# Fitting a nanobody to a glutaredoxin-like domain

A site that mixes exposed hydrocarbon with aspartates and serines poses a chemical problem: a binder must cover the nonpolar surface without burying polar groups unpartnered. The glutaredoxin-like domain (DUF836) of Moraxella cuniculi presented such a site.

Target sequence: MSTILSPSTRLILAQLNTNKHLLSHAHPDGTQIIAEILACFTTTHAAKTWYLLGTDGCHLCQIATQTVNQALSIITNPPTLATLDLSDSSDLLLVDMLGSSIPILIANNRLLCYPFGLMDITQIINP

Starting nanobody: DVQLVESGGGLVQPGGSLRLSCAASESIFRLSTRAWYRQGPGEQRELVAVIKSDGRAHYADSVKGRFTISRDNAKNMVYLLMSNLRPEDTAVYYCNRLFAEPWGQGTQVTVSS

The predicted pose of the binder on its target:
Amino acid sequence: MSTILSPSTRLILAQLNTNKHLLSHAHPDGTQIIAEILACFTTTHAAKTWYLLGTDGCHLCQIATQTVNQALSIITNPPTLATLDLSDSSDLLLVDMLGSSIPILIANNRLLCYPFGLMDITQIINP
Amino acid sequence: DVQLVESGGGLVQPGGSLRLSCAASESIFRLSTRAWYRQGPGEQRELVAVIKSDGRAHYADSVKGRFTISRDNAKNMVYLLMSNLRPEDTAVYYCNRLFAEPWGQGTQVTVSS
Repeated sequence: MSTILSPSTRLILAQLNTNKHLLSHAHPDGTQIIAEILACFTTTHAAKTWYLLGTDGCHLCQIATQTVNQALSIITNPPTLATLDLSDSSDLLLVDMLGSSIPILIANNRLLCYPFGLMDITQIINP
Repeated sequence: DVQLVESGGGLVQPGGSLRLSCAASESIFRLSTRAWYRQGPGEQRELVAVIKSDGRAHYADSVKGRFTISRDNAKNMVYLLMSNLRPEDTAVYYCNRLFAEPWGQGTQVTVSS
């Protein structure tokens, strides 16, 4: 049972397995969902930070990191890209729910599940 | 080529203890995060505990304070010490790298008076 993730957040996140794009666009609960996800981790970041949620030994996470860095390299004053390891979550329910969807880019109140490319990332920057 | 051998299960009374062991034949993965899962009768497989390569561990709320995961990287072994067992802990227990397939045969734990 989760003490961090609200019931409504759990219901929405459970849908990611069948709808990977559910949170790739603005969502009414997006801010709350992302805040609850980040609360499962120890984060101390400067303003304008994006997070790549993955795990150790994940070669798709390496590819995703390269893709995000490529997209950010062409932006004036880009956000900082920080990595989070899903296995570091204080809530194992989050690990179970998101494990099949990593790597996940958390950015600009969106949650992009891999696969994603430069065009997908550009749309987050210039919606 | 990858083999996962879980052992140490059995029939135990409520309040009892068991120590599960997991041997893996693939040494390249000994630096990865390892996990114990369980699947009760008619239930979905659930994550019970994880242990990172540096020894940090996390537990499902249902087992915190009762279960302890540990690892021996030199021997490519992972253990789960289960204490104060309850009937709801009855399940087939599996070990693996976190998020990985395939699965081993598992080891049955039955907690019954």

All structures and binding outcomes here were computed, not measured. Numbering is sequential along each chain, and residues are the nanobody's unless labelled as the target's.

Initially, framework residue L47 lay against target L92 and V95 and made a backbone hydrogen bond to target D96. CDR2 supplied salt bridges, and CDR3 supplied nonpolar packing.

## Trial 1: S32T and H58N

S32 in CDR1 had no steady contact, while H58 in CDR2 rested on target D88. The substitutions were predicted to strengthen binding, and this design became the incumbent, the base for further trials. T32 remained unengaged, but N58 hydrogen-bonded to the backbone of target S89 and met target L92, making it the likelier contributor.

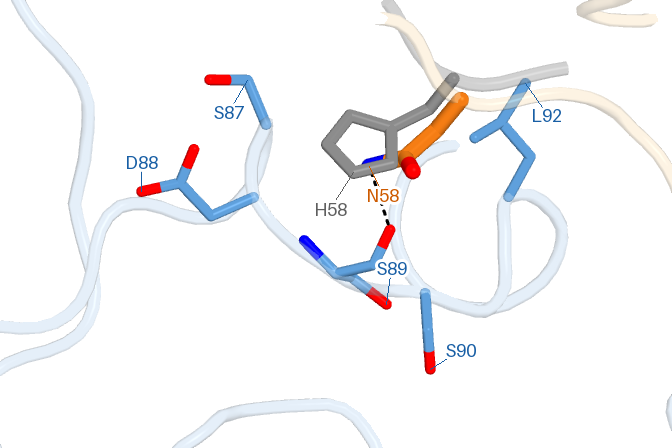
H58N near target S87, D88, S89, S90 and L92, with the old side chain gray, the new orange and the target blue. These views use one predicted model apiece and draw its polar contacts as dashes; a bond that most other predictions lack is treated as absent in the text.

## Trial 2: L98P and F99H

In CDR3, L98 touched target S87 and V95, and F99 spanned target T55, L86, V95, G99 and I102. Predicted binding weakened greatly, and the pair was discarded. No reliable complex emerged; proline may have distorted the loop, or histidine may have been too polar.

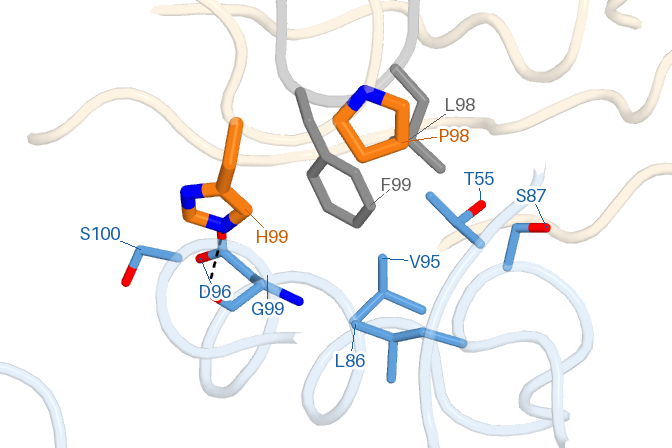
L98P and F99H near target T55, L86, S87 and V95.

## Trial 3: V50L and L98I

V50 in CDR2 contacted target L92, and L98 contacted target S87 and V95. Both substitutions were kept, since together they were predicted to strengthen binding. I98 only grazed target V95, but the longer L50 reached target S87 as well as L92, possibly filling spare space.

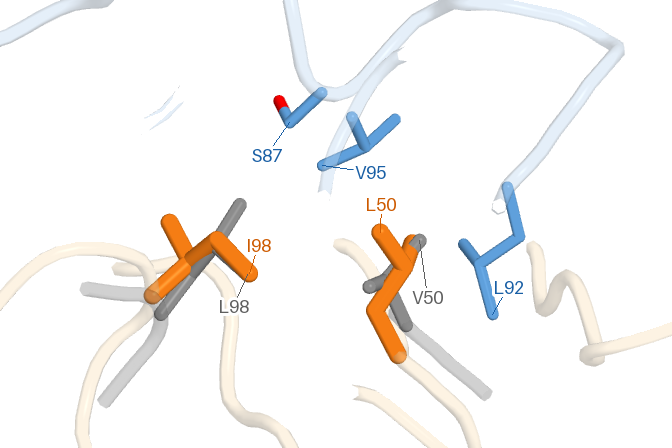
V50L and L98I beside target S87, L92 and V95.

## Trial 4: L50G and Y59A

L50 lay against target S87 and L92, while Y59 brushed the latter. This pair was predicted to weaken binding severely, so the incumbent stood. The model gave no dependable arrangement, but removing so much side chain probably left a hollow.

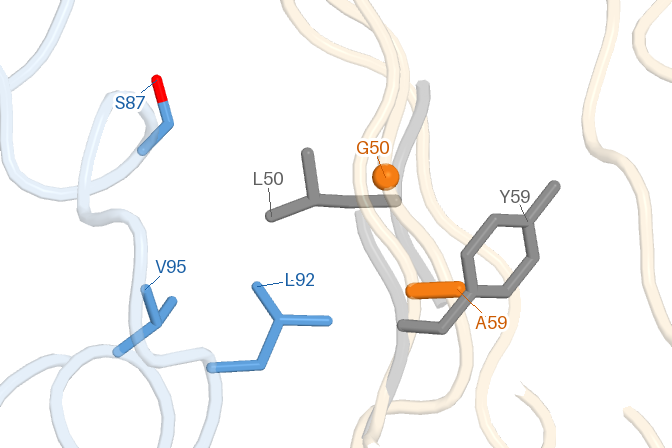
L50G and Y59A beside target S87, L92 and V95.

## Trial 5: K52L, N58T and I98L

K52 formed salt bridges with target D85 and D88 and a hydrogen bond with target S87. N58 bonded to the target backbone at S89 and S90 and touched target L92; I98 grazed target V95. Much weaker predicted binding excluded the trio. Its placement was uncertain, though leucine facing two carboxylates was a plausible cause.

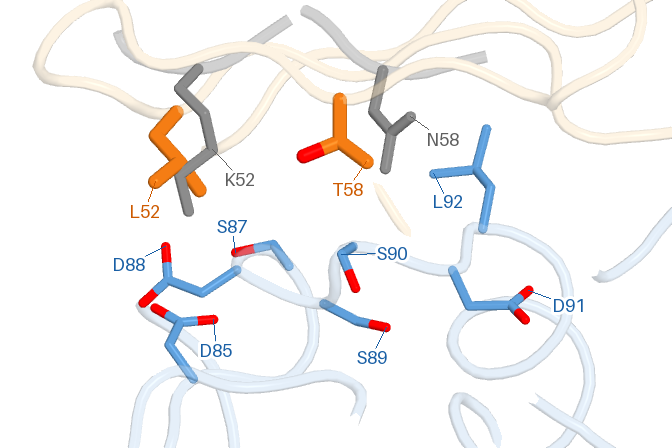
K52L and N58T near target D85, D88, S89 and S90.

## Trial 6: S53K and F99T

S53 in CDR2 had no steady partner, whereas F99 covered the patch around target L86, V95 and I102. Predicted binding was essentially unchanged, and neither substitution was kept. T99 touched only target I102, but K53 formed a salt bridge with target D56, T33 bonded to target S87, and L50 reached target V95. These gains may have offset losing the ring and N58's bond to target S90.

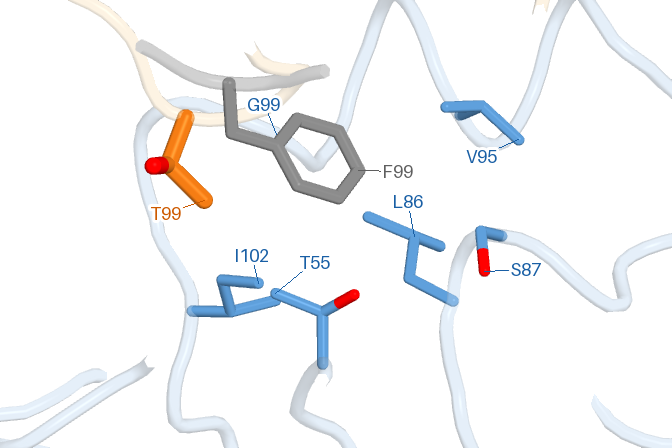
F99T near target T55, L86, V95 and I102.

## Trial 7: N58V and Y59V

N58 hydrogen-bonded to the target backbone at S89 and S90, and Y59 skimmed target L92. The valines were predicted to weaken binding and were dropped. Both still met target L92, but valine's side chain cannot hydrogen-bond, which probably outweighed added packing by L50 and K52.

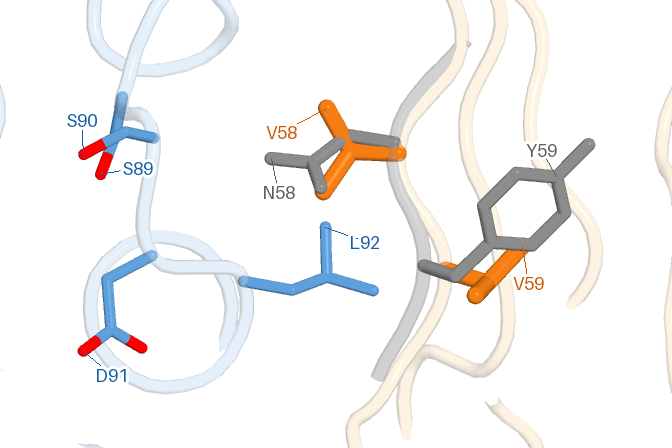
N58V and Y59V beside target S89, S90, D91 and L92.

## Trial 8: L31Y, F99T and A100G

Neither L31 in CDR1 nor A100 in CDR3 had a steady contact; F99 still covered its broad patch. With binding predicted to strengthen, all three substitutions entered the incumbent.

Y31 brushed target D56, T99 met target I102, and G100 remained unengaged. N58 lost its bond to target S90, but T33 settled against target S87, L50 reached target V95, and R97 bonded to the backbone of target G57. Because F99T had brought no gain alongside S53K, its companions probably mattered, perhaps through glycine letting CDR3 reseat.

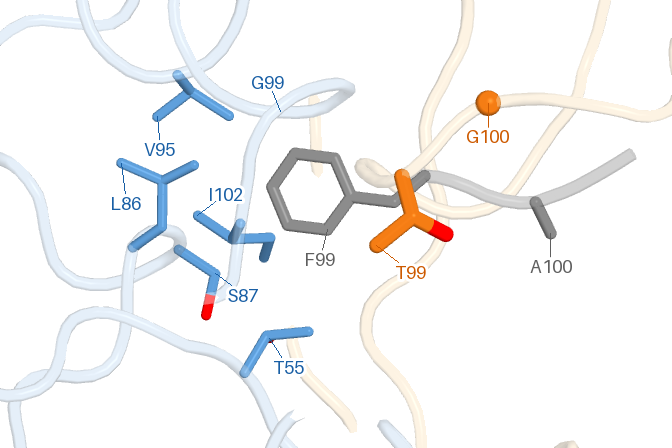
F99T and A100G near target T55, L86, V95 and I102.

## Trial 9: L50I, K52Q and R97N

L50 covered target L92 and V95, K52 paired with target D85 and D88, and R97 bonded to target G57. The prediction was for far weaker binding, and the incumbent remained. I50 traded target V95 for S87, and N97 had no steady contact. Q52 hydrogen-bonded to target S87 and D88 but could not form salt bridges. Removing two positive charges near an acidic surface was probably costly.

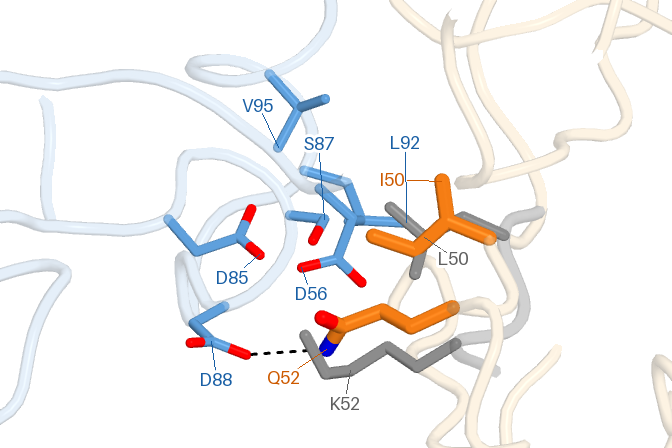
K52Q and L50I near target D85, S87, D88 and L92.

## Trial 10: I28V, R97K and T99A

I28 in CDR1 grazed target G57, R97 bonded to that residue's backbone, and T99 touched target I102. Modelled binding weakened, so none was retained. V28 lost contact, A99 still met target I102, and K97 merely brushed target G57. Losing arginine's bond, along with I98's packing against target L86 and S87, may have outweighed T33's new bonds to target D56.

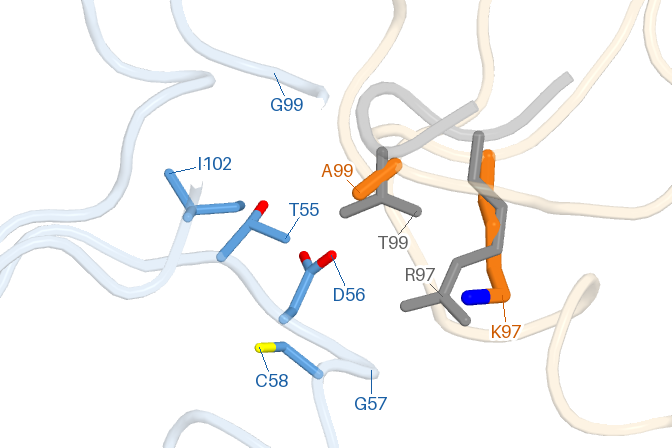
T99A and R97K near target D56, G57 and I102.

## Trial 11: T33Y and L50K

T33 in CDR1 hydrogen-bonded to target S87, and L50 covered target L92 and V95. The pair was predicted to weaken binding sharply and was rejected. No trustworthy structure resulted; tyrosine may have been too bulky, or lysine's charge unsuited to nonpolar neighbours.

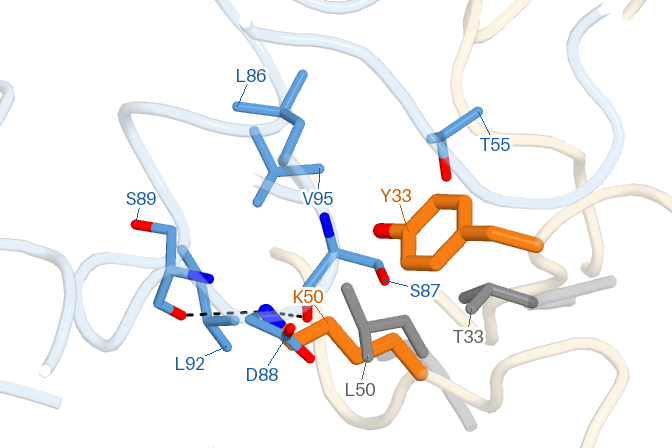
T33Y and L50K near target S87, L92 and V95.

## Trial 12: N58R and I98F

N58 bonded to the backbone of target S89 and touched target L92, while I98 now lay against target T55, L86, S87 and V95. A large predicted weakening left the incumbent in place. Both new residues kept those partners, although L50 lost target V95. The contacts explained little, but crowding was possible.

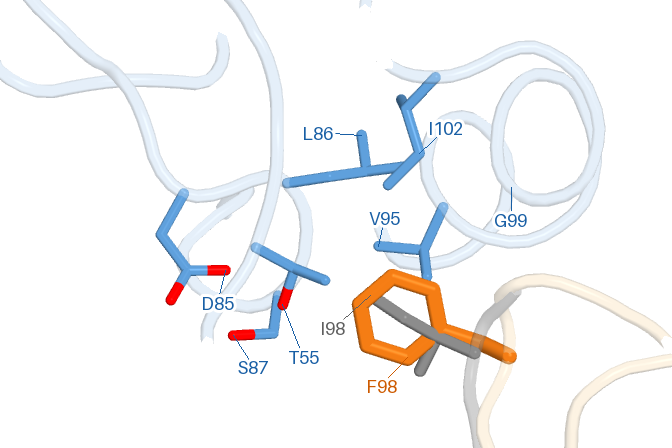
I98F beside target T55, L86, S87 and V95.

## Trial 13: L50V and T99F

L50 contacted target L92 and V95, and T99 contacted target I102. Restoring both starting residues was predicted to weaken binding greatly, so neither returned. F99 regained its broad patch, but V50 only skimmed target S87 and L92. R97 lost its bond to target G57, and I98 and L47 lost packing against target T55 and D96, respectively. The ring may have displaced its neighbours while valine left a gap.

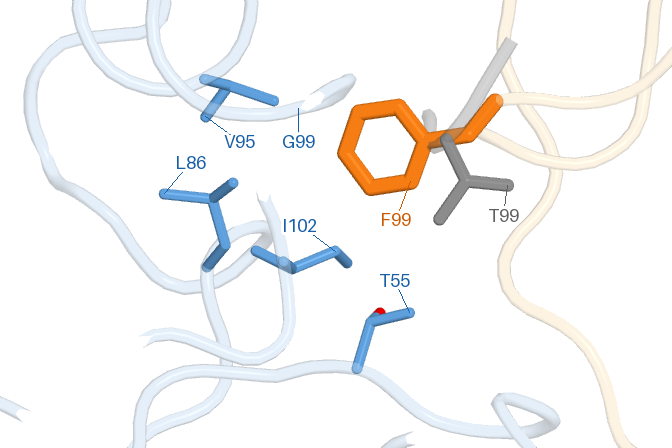
T99F beside target T55, L86, V95, G99 and I102.

## Trial 14: I28T and T33R

I28 lightly touched target G57, and T33 sat against target S87, sharing a hydrogen bond. Binding was predicted to be far weaker, and the variant was set aside. It yielded no convincing complex. As with T33Y, a large residue may not have fitted, though neither substitution was tested alone.

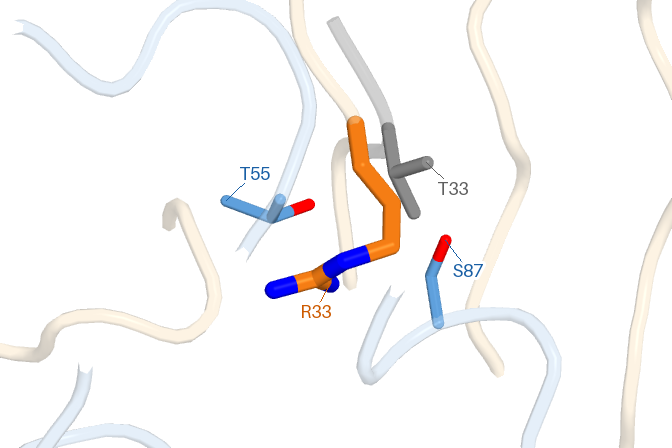
T33R near target T55 and S87.

## Trial 15: Y31F and R56K

Y31 and R56 made only glancing contacts, with target D56 and D88 respectively. Predicted binding stayed about level, and the incumbent was retained. F31 brushed target D56 and G57, suggesting that the hydroxyl was dispensable, and K56 had no steady partner. K52 lost its bonds to target D85 and S87 without evident cost.

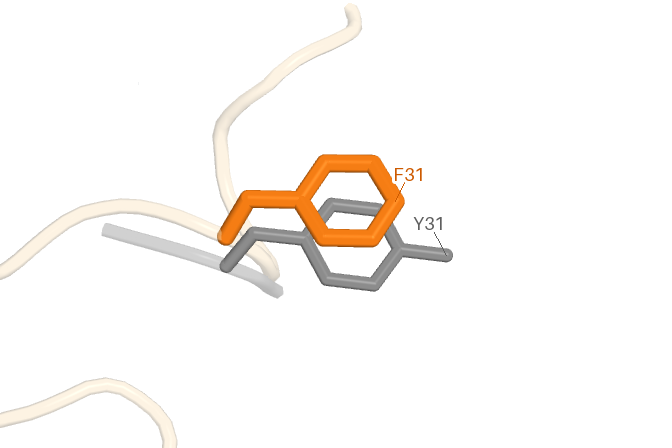
Y31F, with no target residue close enough to draw.

## Trial 16: R56S and T99S

R56 grazed target D88, and T99 rested on target I102. The serines were predicted to weaken binding and were not adopted. S56 had no steady contact, while S99 still met target I102. K52 lost the same bonds as in trial 15, so the missing charge at 56 or methyl group at 99 was a likelier cause.

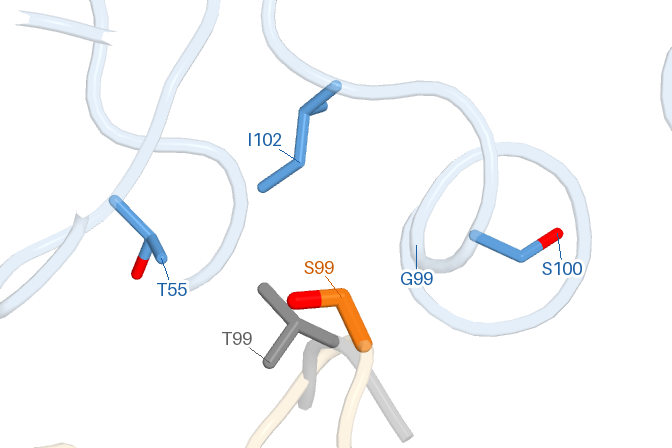
T99S near target T55, G99, S100 and I102.

## The design with L31Y, S32T, V50L, H58N, L98I, F99T and A100G

The incumbent from trial 8 was best overall, with a confidently modelled interface and far stronger predicted binding than the start.

Final nanobody: DVQLVESGGGLVQPGGSLRLSCAASESIFRYTTRAWYRQGPGEQRELVALIKSDGRANYADSVKGRFTISRDNAKNMVYLLMSNLRPEDTAVYYCNRITGEPWGQGTQVTVSS

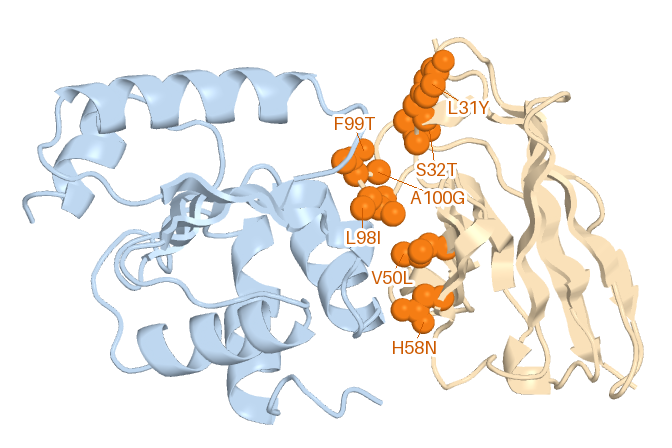
The final complex, with the target pale blue, the nanobody pale orange and the substituted side chains as orange spheres.

## What the target wants

The predictions favored an aliphatic core: L47 and L50 over target L92 and V95, and I98 against target T55, L86, S87 and V95. Around it they favored positive K52 facing target D85 and D88, compact T33 bonding to target S87, and the hydrogen-bond donors N58 and R97 reaching the target backbone at S89 and G57. At 99, threonine sufficed against target I102 when accompanied by Y31 and G100.

Substitutions always came in groups, so individual effects remain inferences. With that caution, the predictions argued against bulk at 33, a small or charged residue at 50, a neutral one at 52, replacing N58 or R97, and proline or phenylalanine at 98.